The target is an anti-sigma factor from Streptomyces, possibly a single domain of it.

Target sequence: SLAAAVFFAGIAAWQHQESQDAMQQAQQAEQHLDEVSTVLAAPDARAVHGRATNGALTTVVSSARQNQAVFTATGLPAPAPGTTYQLWLDHDGTMQPAGFIHADGTVPLDGDPADATAVGLTLEPSAGSPRPTTSPLLLLALPA

Starting nanobody, numbered sequentially along the chain: EVQLVESGGGLVQAGGSLRLSCVASGIDISDDFLAWYRQPPGNERDWVATITGGITVYADSVKGRFTVSRDNAKNTLYLQMNSLEPEDTATYYCWDNDNLIWGQGTLVTVSS

Folding the sequences together gives this model.
């Protein structure tokens, strides 16, 4: 009947939307992985290791030639509700927003690491902050 | 005995300057992750500044007015506070993250 046809068309439209959302998430994950892989494979890649004050083990891998860096963390405690971990690039004493890490894993750093002196990590409100509002959990000097 | 002792607090008029010291005993703080915090009367303890290695970071409310530094020979952390405002009135504490210890605090009062 017409009512059944309209009902099944609605289900198909909702399923198509869910498939489109999943494909977009998969494409973003692939781009993220490609960016990370490119930095890790760079012939001039350098790694700096650190331990955050909350116990997380961290690594920054940077390529000056590609002007790219990635941040890896393991052992990140779950942030308190309403907060997240924000990453920073320090340019001559000015901490510039460089993205987020919400859980253990590897993320690319936003911005221009070639001119940065350090990577910072802080706990910030979930929307992020334009400047650090809490003491850094980590400050890692980048190779010159 | 391991301790941090702050000094240099006092009463100062708005626009004035103070230098706070935090002297460590029983530990070497030369390469430690160190911070200054402050607790305004009736309020929670707020982050002020952090120093580790050669890197310093400041809370937005004090950037440009306060400078954190250390003197390895004296095993001392400093906070130079310039252009003080009444809102800077607080008890100031030093924190050593490597040893997980607080100082006892030094009171700064800024009058208008």
């Amino acid at each position: 009947s017409l009512a059944a046809a309209v009902f099944f068309a609605g289900i198909a439209a909702w399923q198509h939307q869910e498939s489109q959302d999943a494909m977009q998430q998969a494409q973003q994950a692939e781009q993220h992985l490609d960016e990370v892989s490119t930095v890790l494979a760079a012939p001039d890649a350098r790694a700096v290791h650190g331990r955050a004050t909350n116990g997380a083990l961290t690594t920054v891998v940077s390529s000056a030639r590609q002007n790219q860096a990635v941040f890896t963390a393991t052992g990140l405690p779950a942030p308190a509700p309403g907060t997240t971990y924000q990453l920073w690039l320090d340019h001559d004493g000015t901490m510039q927003p460089a993205g987020f890490i919400h859980a253990d894993g590897t993320v690319p750093l936003d911005g221009d690491p070639a001119d940065a002196t350090a990577v910072g990590l802080t706990l910030e409100p979930s929307a992020g902050s334009p400047r650090p509002t809490t003491s850094p959990l980590l400050l890692l000097a980048l190779p010159a | 005995e391991v301790q941090l002792v702050e000094s240099g607090g006092g009463l100062v008029q708005a626009g004035g300057s103070l230098r706070l010291s935090c002297v460590a005993s029983g530990i070497d703080i030369s390469d430690d992750f160190l911070a200054w915090y402050r607790q305004p009367p009736g309020n929670e303890r707020d982050w002020v500044a952090t120093i580790t290695g050669g890197i310093t970071v400041y809370a937005d409310s004090v950037k440009g007015r306060f400078t954190v530094s250390r003197d390895n020979a004296k095993n001392t952390l400093y906070l130079q506070m310039n252009s003080l405002e009444p809102e800077d009135t607080a008890t100031y504490y030093c924190w050593d993250n490597d040893n997980l210890i607080w100082g006892q605090g030094t009171l700064v009062t800024v009058s208008s």

Nothing here is measured: every structure and every effect on binding is a computed prediction.

## Candidate 1: T50A

Problem: Is T50A, in the binder's CDR2, a predicted upgrade over the starting design, our first reference?

Solution: No, it is a large predicted downgrade. The binder's Thr50 hydrogen-bonds to Ser135 and rests against Pro136 in a target loop. Alanine lacks the hydroxyl for that bond, and the complex can no longer be modelled with confidence. The bond may help anchor the binder.

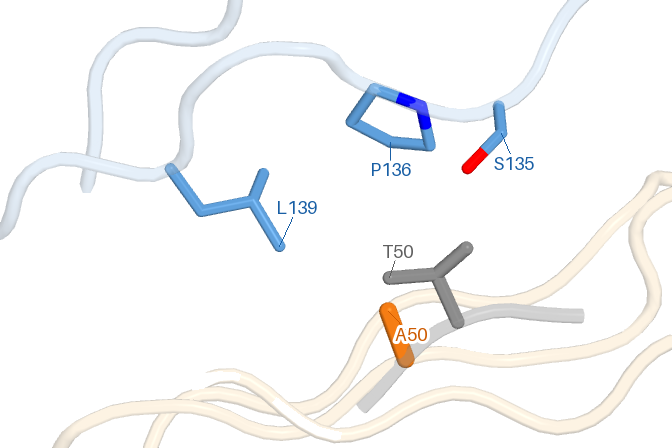
T50A near Ser135, Pro136 and Leu139, with the old side chain gray, the new one orange and target residues blue. These views use one predicted model apiece and draw its polar contacts as dashes; the text goes by what most predictions agree on, which may be fewer bonds.

## Candidate 2: I55V

Problem: Which direction does predicted affinity move with I55V in CDR2?

Solution: Downward. The binder's Ile55 covers a hydrophobic patch on the target's strands, formed by Ala118, Leu139 and Ala141. Valine, one carbon smaller, keeps Ala118 and Leu139 but loses Ala141, suggesting that isoleucine's extra reach matters.

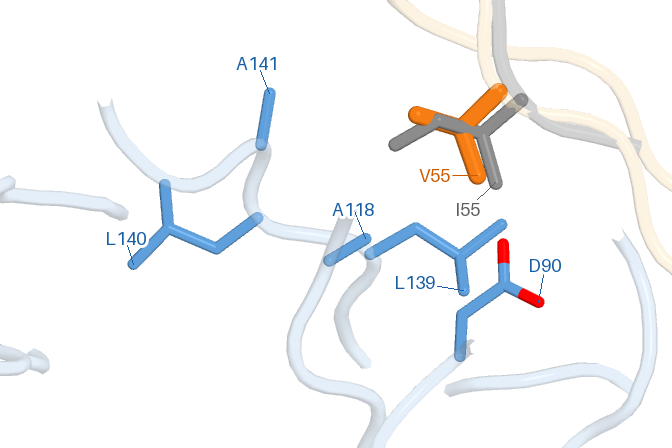
I55V with the target's Ala118, Leu139 and Ala141.

## Candidate 3: A35Y

Problem: What does A35Y, in CDR1, do to predicted affinity?

Solution: It reduces it sharply. The binder's Ala35 has no lasting contact with the target, whereas tyrosine presses against the target's Ser135 and hydrogen-bonds to the Pro136 backbone. But its neighbors in the binder change partners: Tyr37 bonds to Ser135 in place of Thr50, and Phe33 trades Pro136 for Leu139. The bulky ring probably disrupts more than it adds.

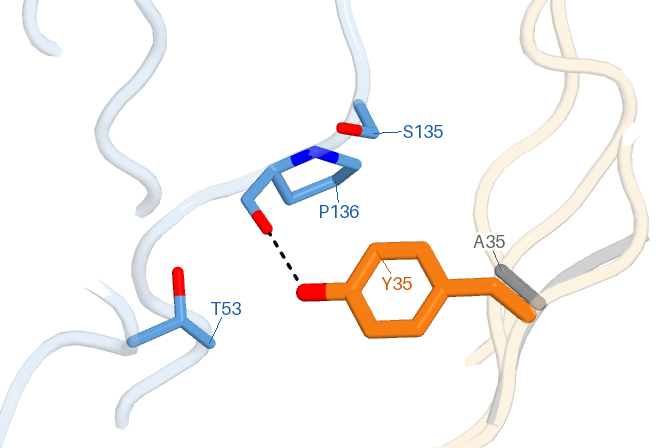
A35Y with the target's Thr53, Ser135 and Pro136.

## Candidate 4: F33M

Problem: Would the binder be expected to bind better or worse after F33M in CDR1?

Solution: Better, by prediction. The binder's Phe33 lies against the target's Thr53 and Pro136, while methionine only grazes these and Leu139. Elsewhere, the binder's Asp60 settles against the target's Arg131, but that also happens with I55V and A35Y, so the contacts offer no clear explanation. A flexible chain may simply fit more easily than a rigid ring. F33M joins the reference.

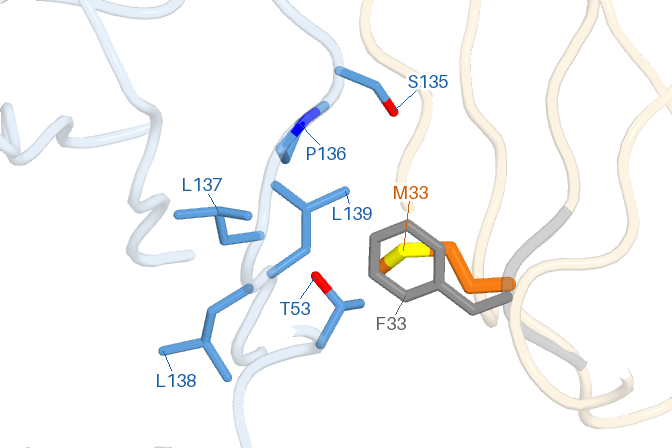
F33M with the target's Thr53 and the stretch from Ser135 to Leu139.

## Candidate 5: T50S

Problem: What is T50S, in CDR2, likely to do to binding?

Solution: Likely nothing, as it is predicted to match the reference. Serine keeps threonine's hydrogen bond to the target's Ser135 but loses the contact with Pro136. The binder's Met33 now leans on Pro136, and its Tyr37 engages Ser135. Set beside T50A, this suggests that the hydroxyl matters more than the methyl group. The reference keeps Thr50.

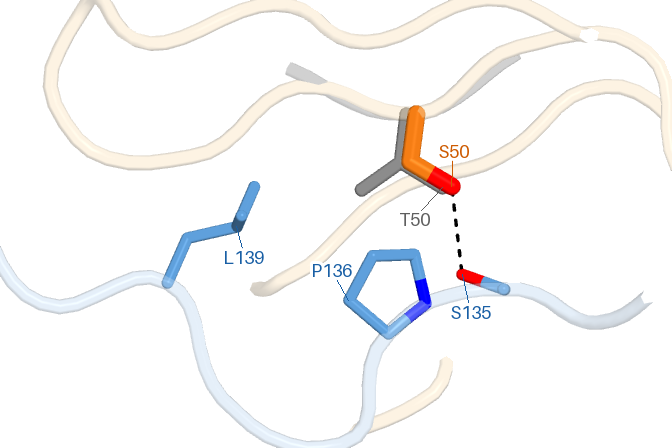
T50S with the target's Ser135, Pro136 and Leu139.

## Candidate 6: A35H

Problem: In predicted binding, is the CDR1 variant A35H an improvement or a regression over the reference?

Solution: A regression. In the reference, the binder's Ala35 just brushes the target's Ser135, and histidine adds only a faint contact with Pro136. As with tyrosine, the binder's Thr50 loses its hydrogen bond to Ser135 while Tyr37 gains one. A ring here seems to unsettle the fit around that loop.

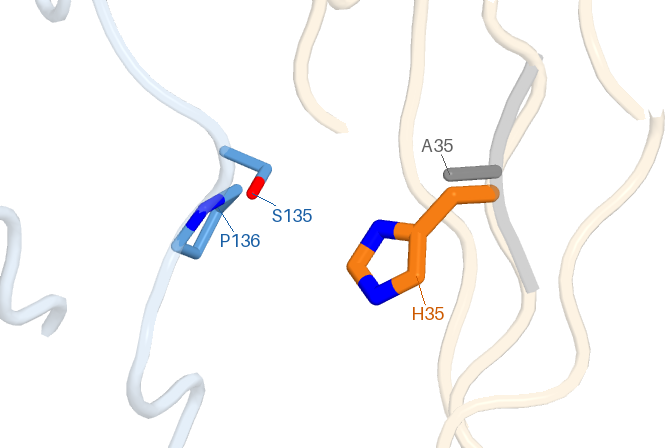
A35H with the target's Ser135 and Pro136.

## Candidate 7: N97S

Problem: Is N97S, in CDR3, expected to be an upgrade over the reference?

Solution: No, the prediction is a downgrade. The binder's Asn97 sits against Thr53 in a target loop, and so does serine. The binder even gains contacts, from Met33 to the target's Leu137 and from Tyr37 to Ser135, so the loss has no obvious cause. The shorter side chain may fill the space less well.

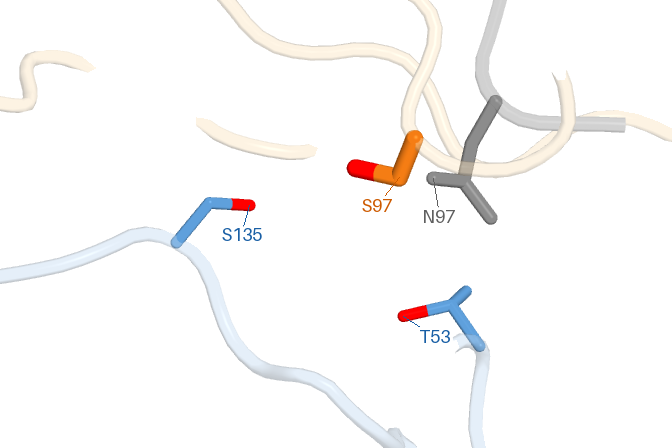
N97S with the target's Thr53 and Ser135.

## Candidate 8: V57P

Problem: Which way does V57P, in CDR2, move the computed affinity?

Solution: Steeply downward. The binder's Val57 nestles among the target's Met95, Pro132, Pro136 and Leu139, a nonpolar cluster where loop meets strands. With proline, no reliable binding arrangement emerges. Proline restricts the backbone and removes its amide hydrogen, which may distort this part of the binder.

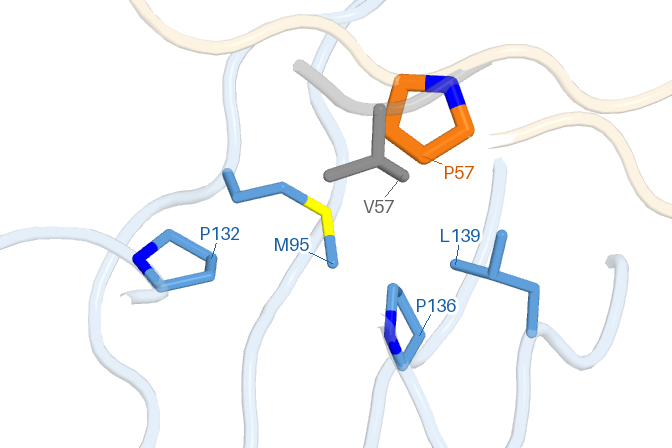
V57P with the target's Met95, Pro132, Pro136 and Leu139.

## Candidate 9: T52A

Problem: What does T52A, in CDR2, do to the modelled affinity?

Solution: It raises it. The binder's Thr52 touches the target's Leu139, and alanine does the same, so the contacts alone do not account for the gain. Threonine's hydroxyl makes no hydrogen bond to the target, and a small nonpolar group may be a better neighbor for leucine. The reference now carries F33M and T52A.

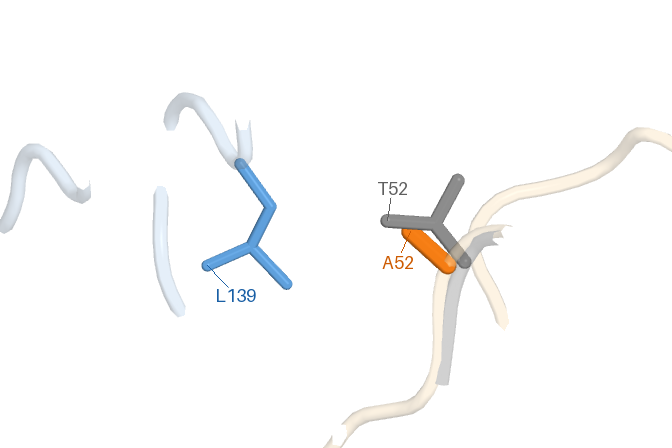
T52A with the target's Leu139.

## Candidate 10: A35G

Problem: Should the binder bind better or worse after A35G in CDR1?

Solution: Worse, according to the prediction. Glycine gives up the light contact between the binder's Ala35 and the target's Ser135, although the binder's Tyr37 gains a hydrogen bond to that serine. Removing the methyl group may leave a gap or loosen the backbone. This position appears sensitive to too little side chain as well as too much.

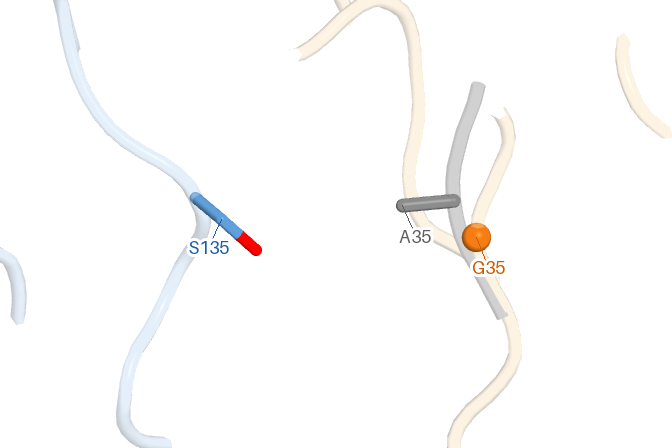
A35G with the target's Ser135.

## Candidate 11: N97Q

Problem: What is the likely effect of N97Q, in CDR3, on binding?

Solution: It is predicted to enhance it. The binder's Asn97 only rests against the target's Thr53. Glutamine keeps that contact and hydrogen-bonds to Thr53, Ser135 and the Pro136 backbone, while the binder's Met33 gains the target's Leu137. The extra methylene probably brings the amide within reach of polar partners that asparagine and serine miss. N97Q joins F33M and T52A in the reference.

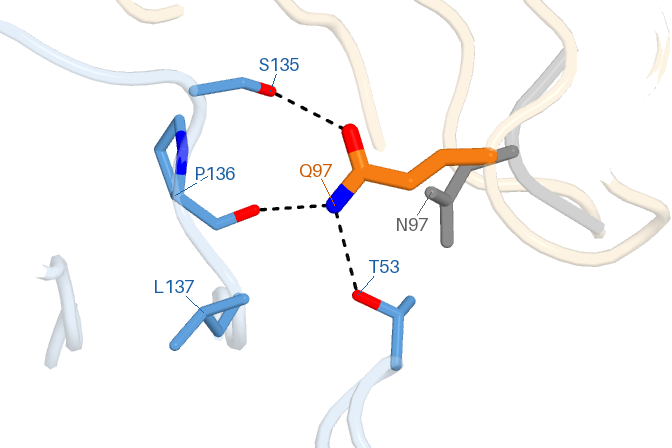
N97Q with the target's Thr53, Ser135, Pro136 and Leu137.

## Candidate 12: V57P

Problem: With T52A and N97Q now in place, is V57P a predicted improvement or regression over the reference?

Solution: A large regression. This time the contacts can be read: proline retains the target's Met95 and Leu139 but loses valine's hold on Pro132 and Pro136. The binder's Lys63 also loses its hydrogen bond to the backbone of the target's Gly93, and new contacts from the binder's Tyr37 to Ser135 do not compensate. Valine's shape seems better suited to spanning loop and strands.

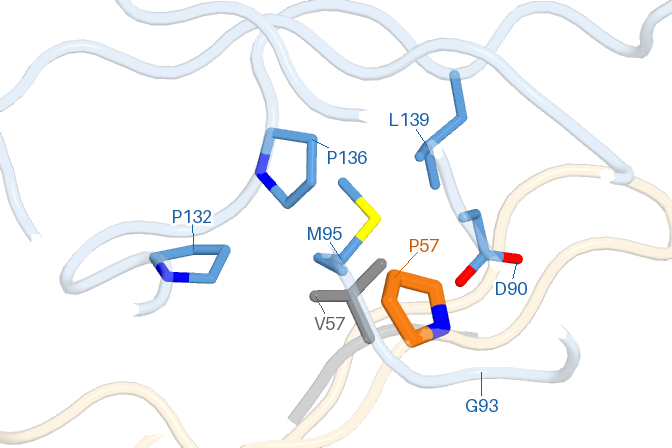
V57P with the target's Gly93, Met95, Pro132, Pro136 and Leu139.

## Candidate 13: T50V

Problem: Does the CDR2 mutation T50V count as a predicted upgrade over the reference?

Solution: No, it is a severe downgrade, and the binder's placement becomes uncertain. Valine has nearly threonine's shape, so it could in principle rest on the target's Pro136, but it cannot hydrogen-bond to Ser135. Alanine and valine both fare badly while serine holds level, which points to the hydroxyl as the essential feature.

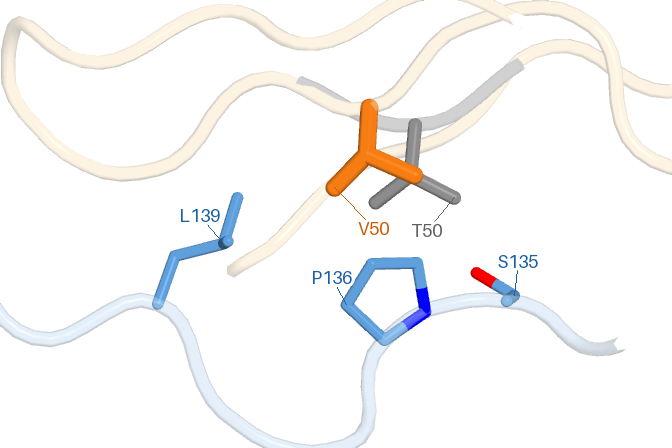
T50V with the target's Ser135, Pro136 and Leu139.

## Candidate 14: V57R

Problem: In which direction does predicted affinity go with V57R in CDR2?

Solution: Far downward. Arginine forms a salt bridge with the target's Asp90, reaches Gly93, and keeps Met95 and Leu139. Like proline, however, it loses Pro132 and Pro136. The binder's Ala52 also parts from the target's Leu139, and its Ile55 from Ala118. The salt bridge apparently cannot repay so much lost hydrophobic packing.

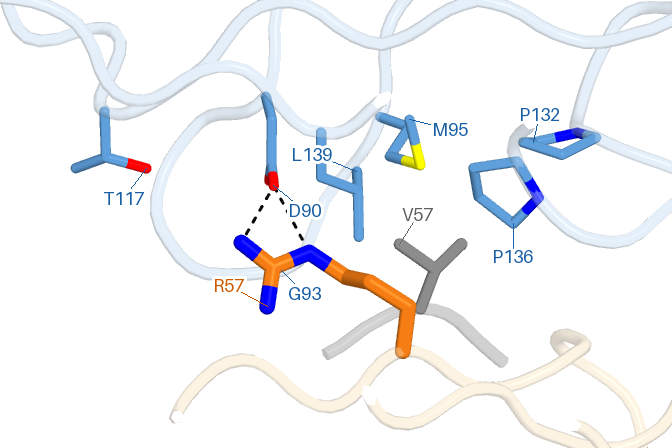
V57R with the target's Asp90, Gly93, Met95, Pro132, Pro136 and Leu139.

## Candidate 15: M33F

Problem: What does M33F, which restores the starting CDR1 residue, do to computed affinity?

Solution: It reduces it. The binder's Met33 now fits against the target's Thr53, Leu137, Leu138 and Leu139. Phenylalanine touches all of these and Pro136 too, so missing contacts are not the cause. Methionine comes out ahead both with and without T52A and N97Q, perhaps because it can bend to follow the surface.

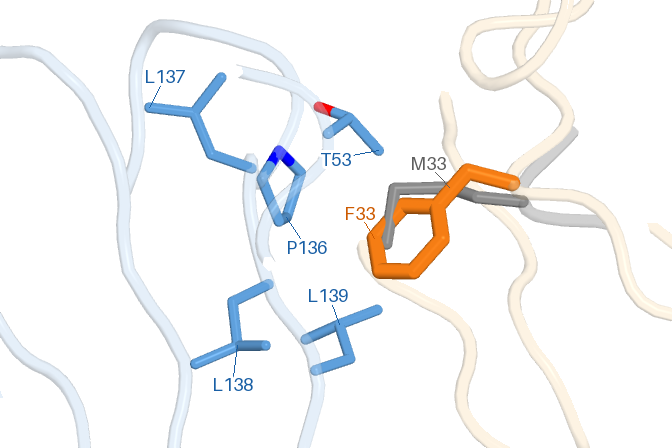
M33F with the target's Thr53 and the stretch from Pro136 to Leu139.

## Candidate 16: A35G

Problem: Now that the reference includes N97Q, what is A35G likely to do to binding?

Solution: It is predicted to diminish it. Glycine again loses alanine's slight contact with the target's Ser135. In the binder, Tyr37 bonds to Ser135 in place of Thr50, and Met33 slips off the target's Thr53 and Leu137. Ala35 hardly meets the target itself, yet it seems to keep its neighbors positioned.

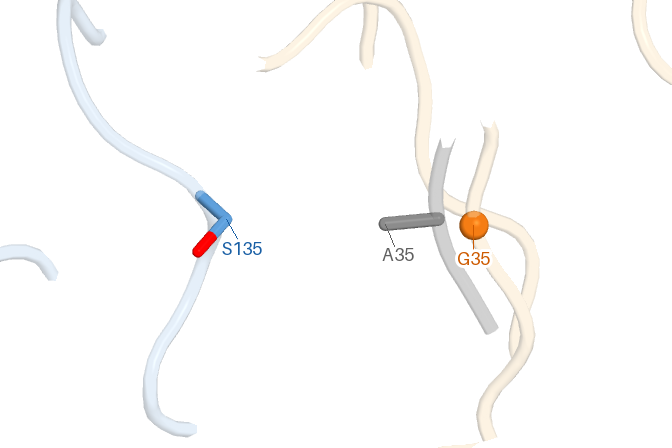
A35G with the target's Ser135.

## The final design

The best design is candidate 11, which carries F33M, T52A and N97Q. It is predicted to bind far better than the starting nanobody, with a confidently modelled interface.

Final sequence: EVQLVESGGGLVQAGGSLRLSCVASGIDISDDMLAWYRQPPGNERDWVATIAGGITVYADSVKGRFTVSRDNAKNTLYLQMNSLEPEDTATYYCWDQDNLIWGQGTLVTVSS

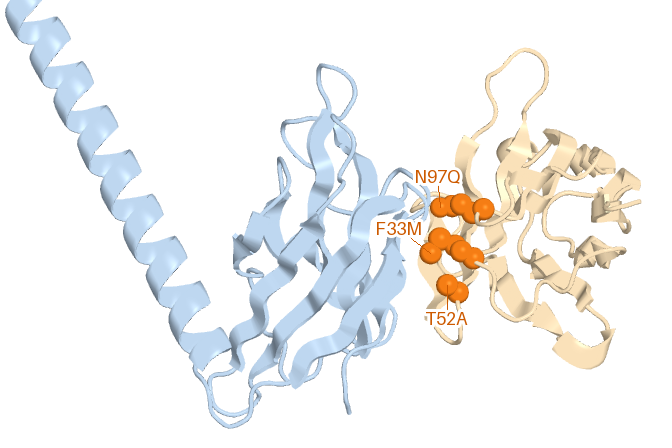
The whole final complex, with the target pale blue, the binder pale orange and the side chains that differ from the start as orange spheres.

## What this target wants

The predictions favor a binder that grips the target loop from Arg131 to Pro136 while covering the hydrophobic strand surface beside it. At the loop, they favor a small hydroxyl side chain, threonine or serine, at binder position 50 to bond with Ser135. Glutamine is preferred at 97, where it links the target's Thr53 to Ser135 and Pro136.

Around the target's Leu139, the predictions favor nonpolar binder residues of the right size: flexible methionine at 33, small alanine at 52, isoleucine at 55 to reach Ala141, and valine at 57 to span Met95 and the loop prolines. Alanine remains the best choice tried at 35.

The binder's framework also contributes, although these positions are never mutated. Trp47 lies along the target's Pro132 to Pro136, Asp60 forms a salt bridge with Arg131, and Lys63 bonds to the Gly93 backbone.

The predictions argue against removing the hydroxyl at binder position 50, shortening 55 or 97, or using phenylalanine at 33, a ring or glycine at 35, or proline or arginine at 57. New hydrogen bonds and salt bridges look most promising when the existing contacts survive alongside them.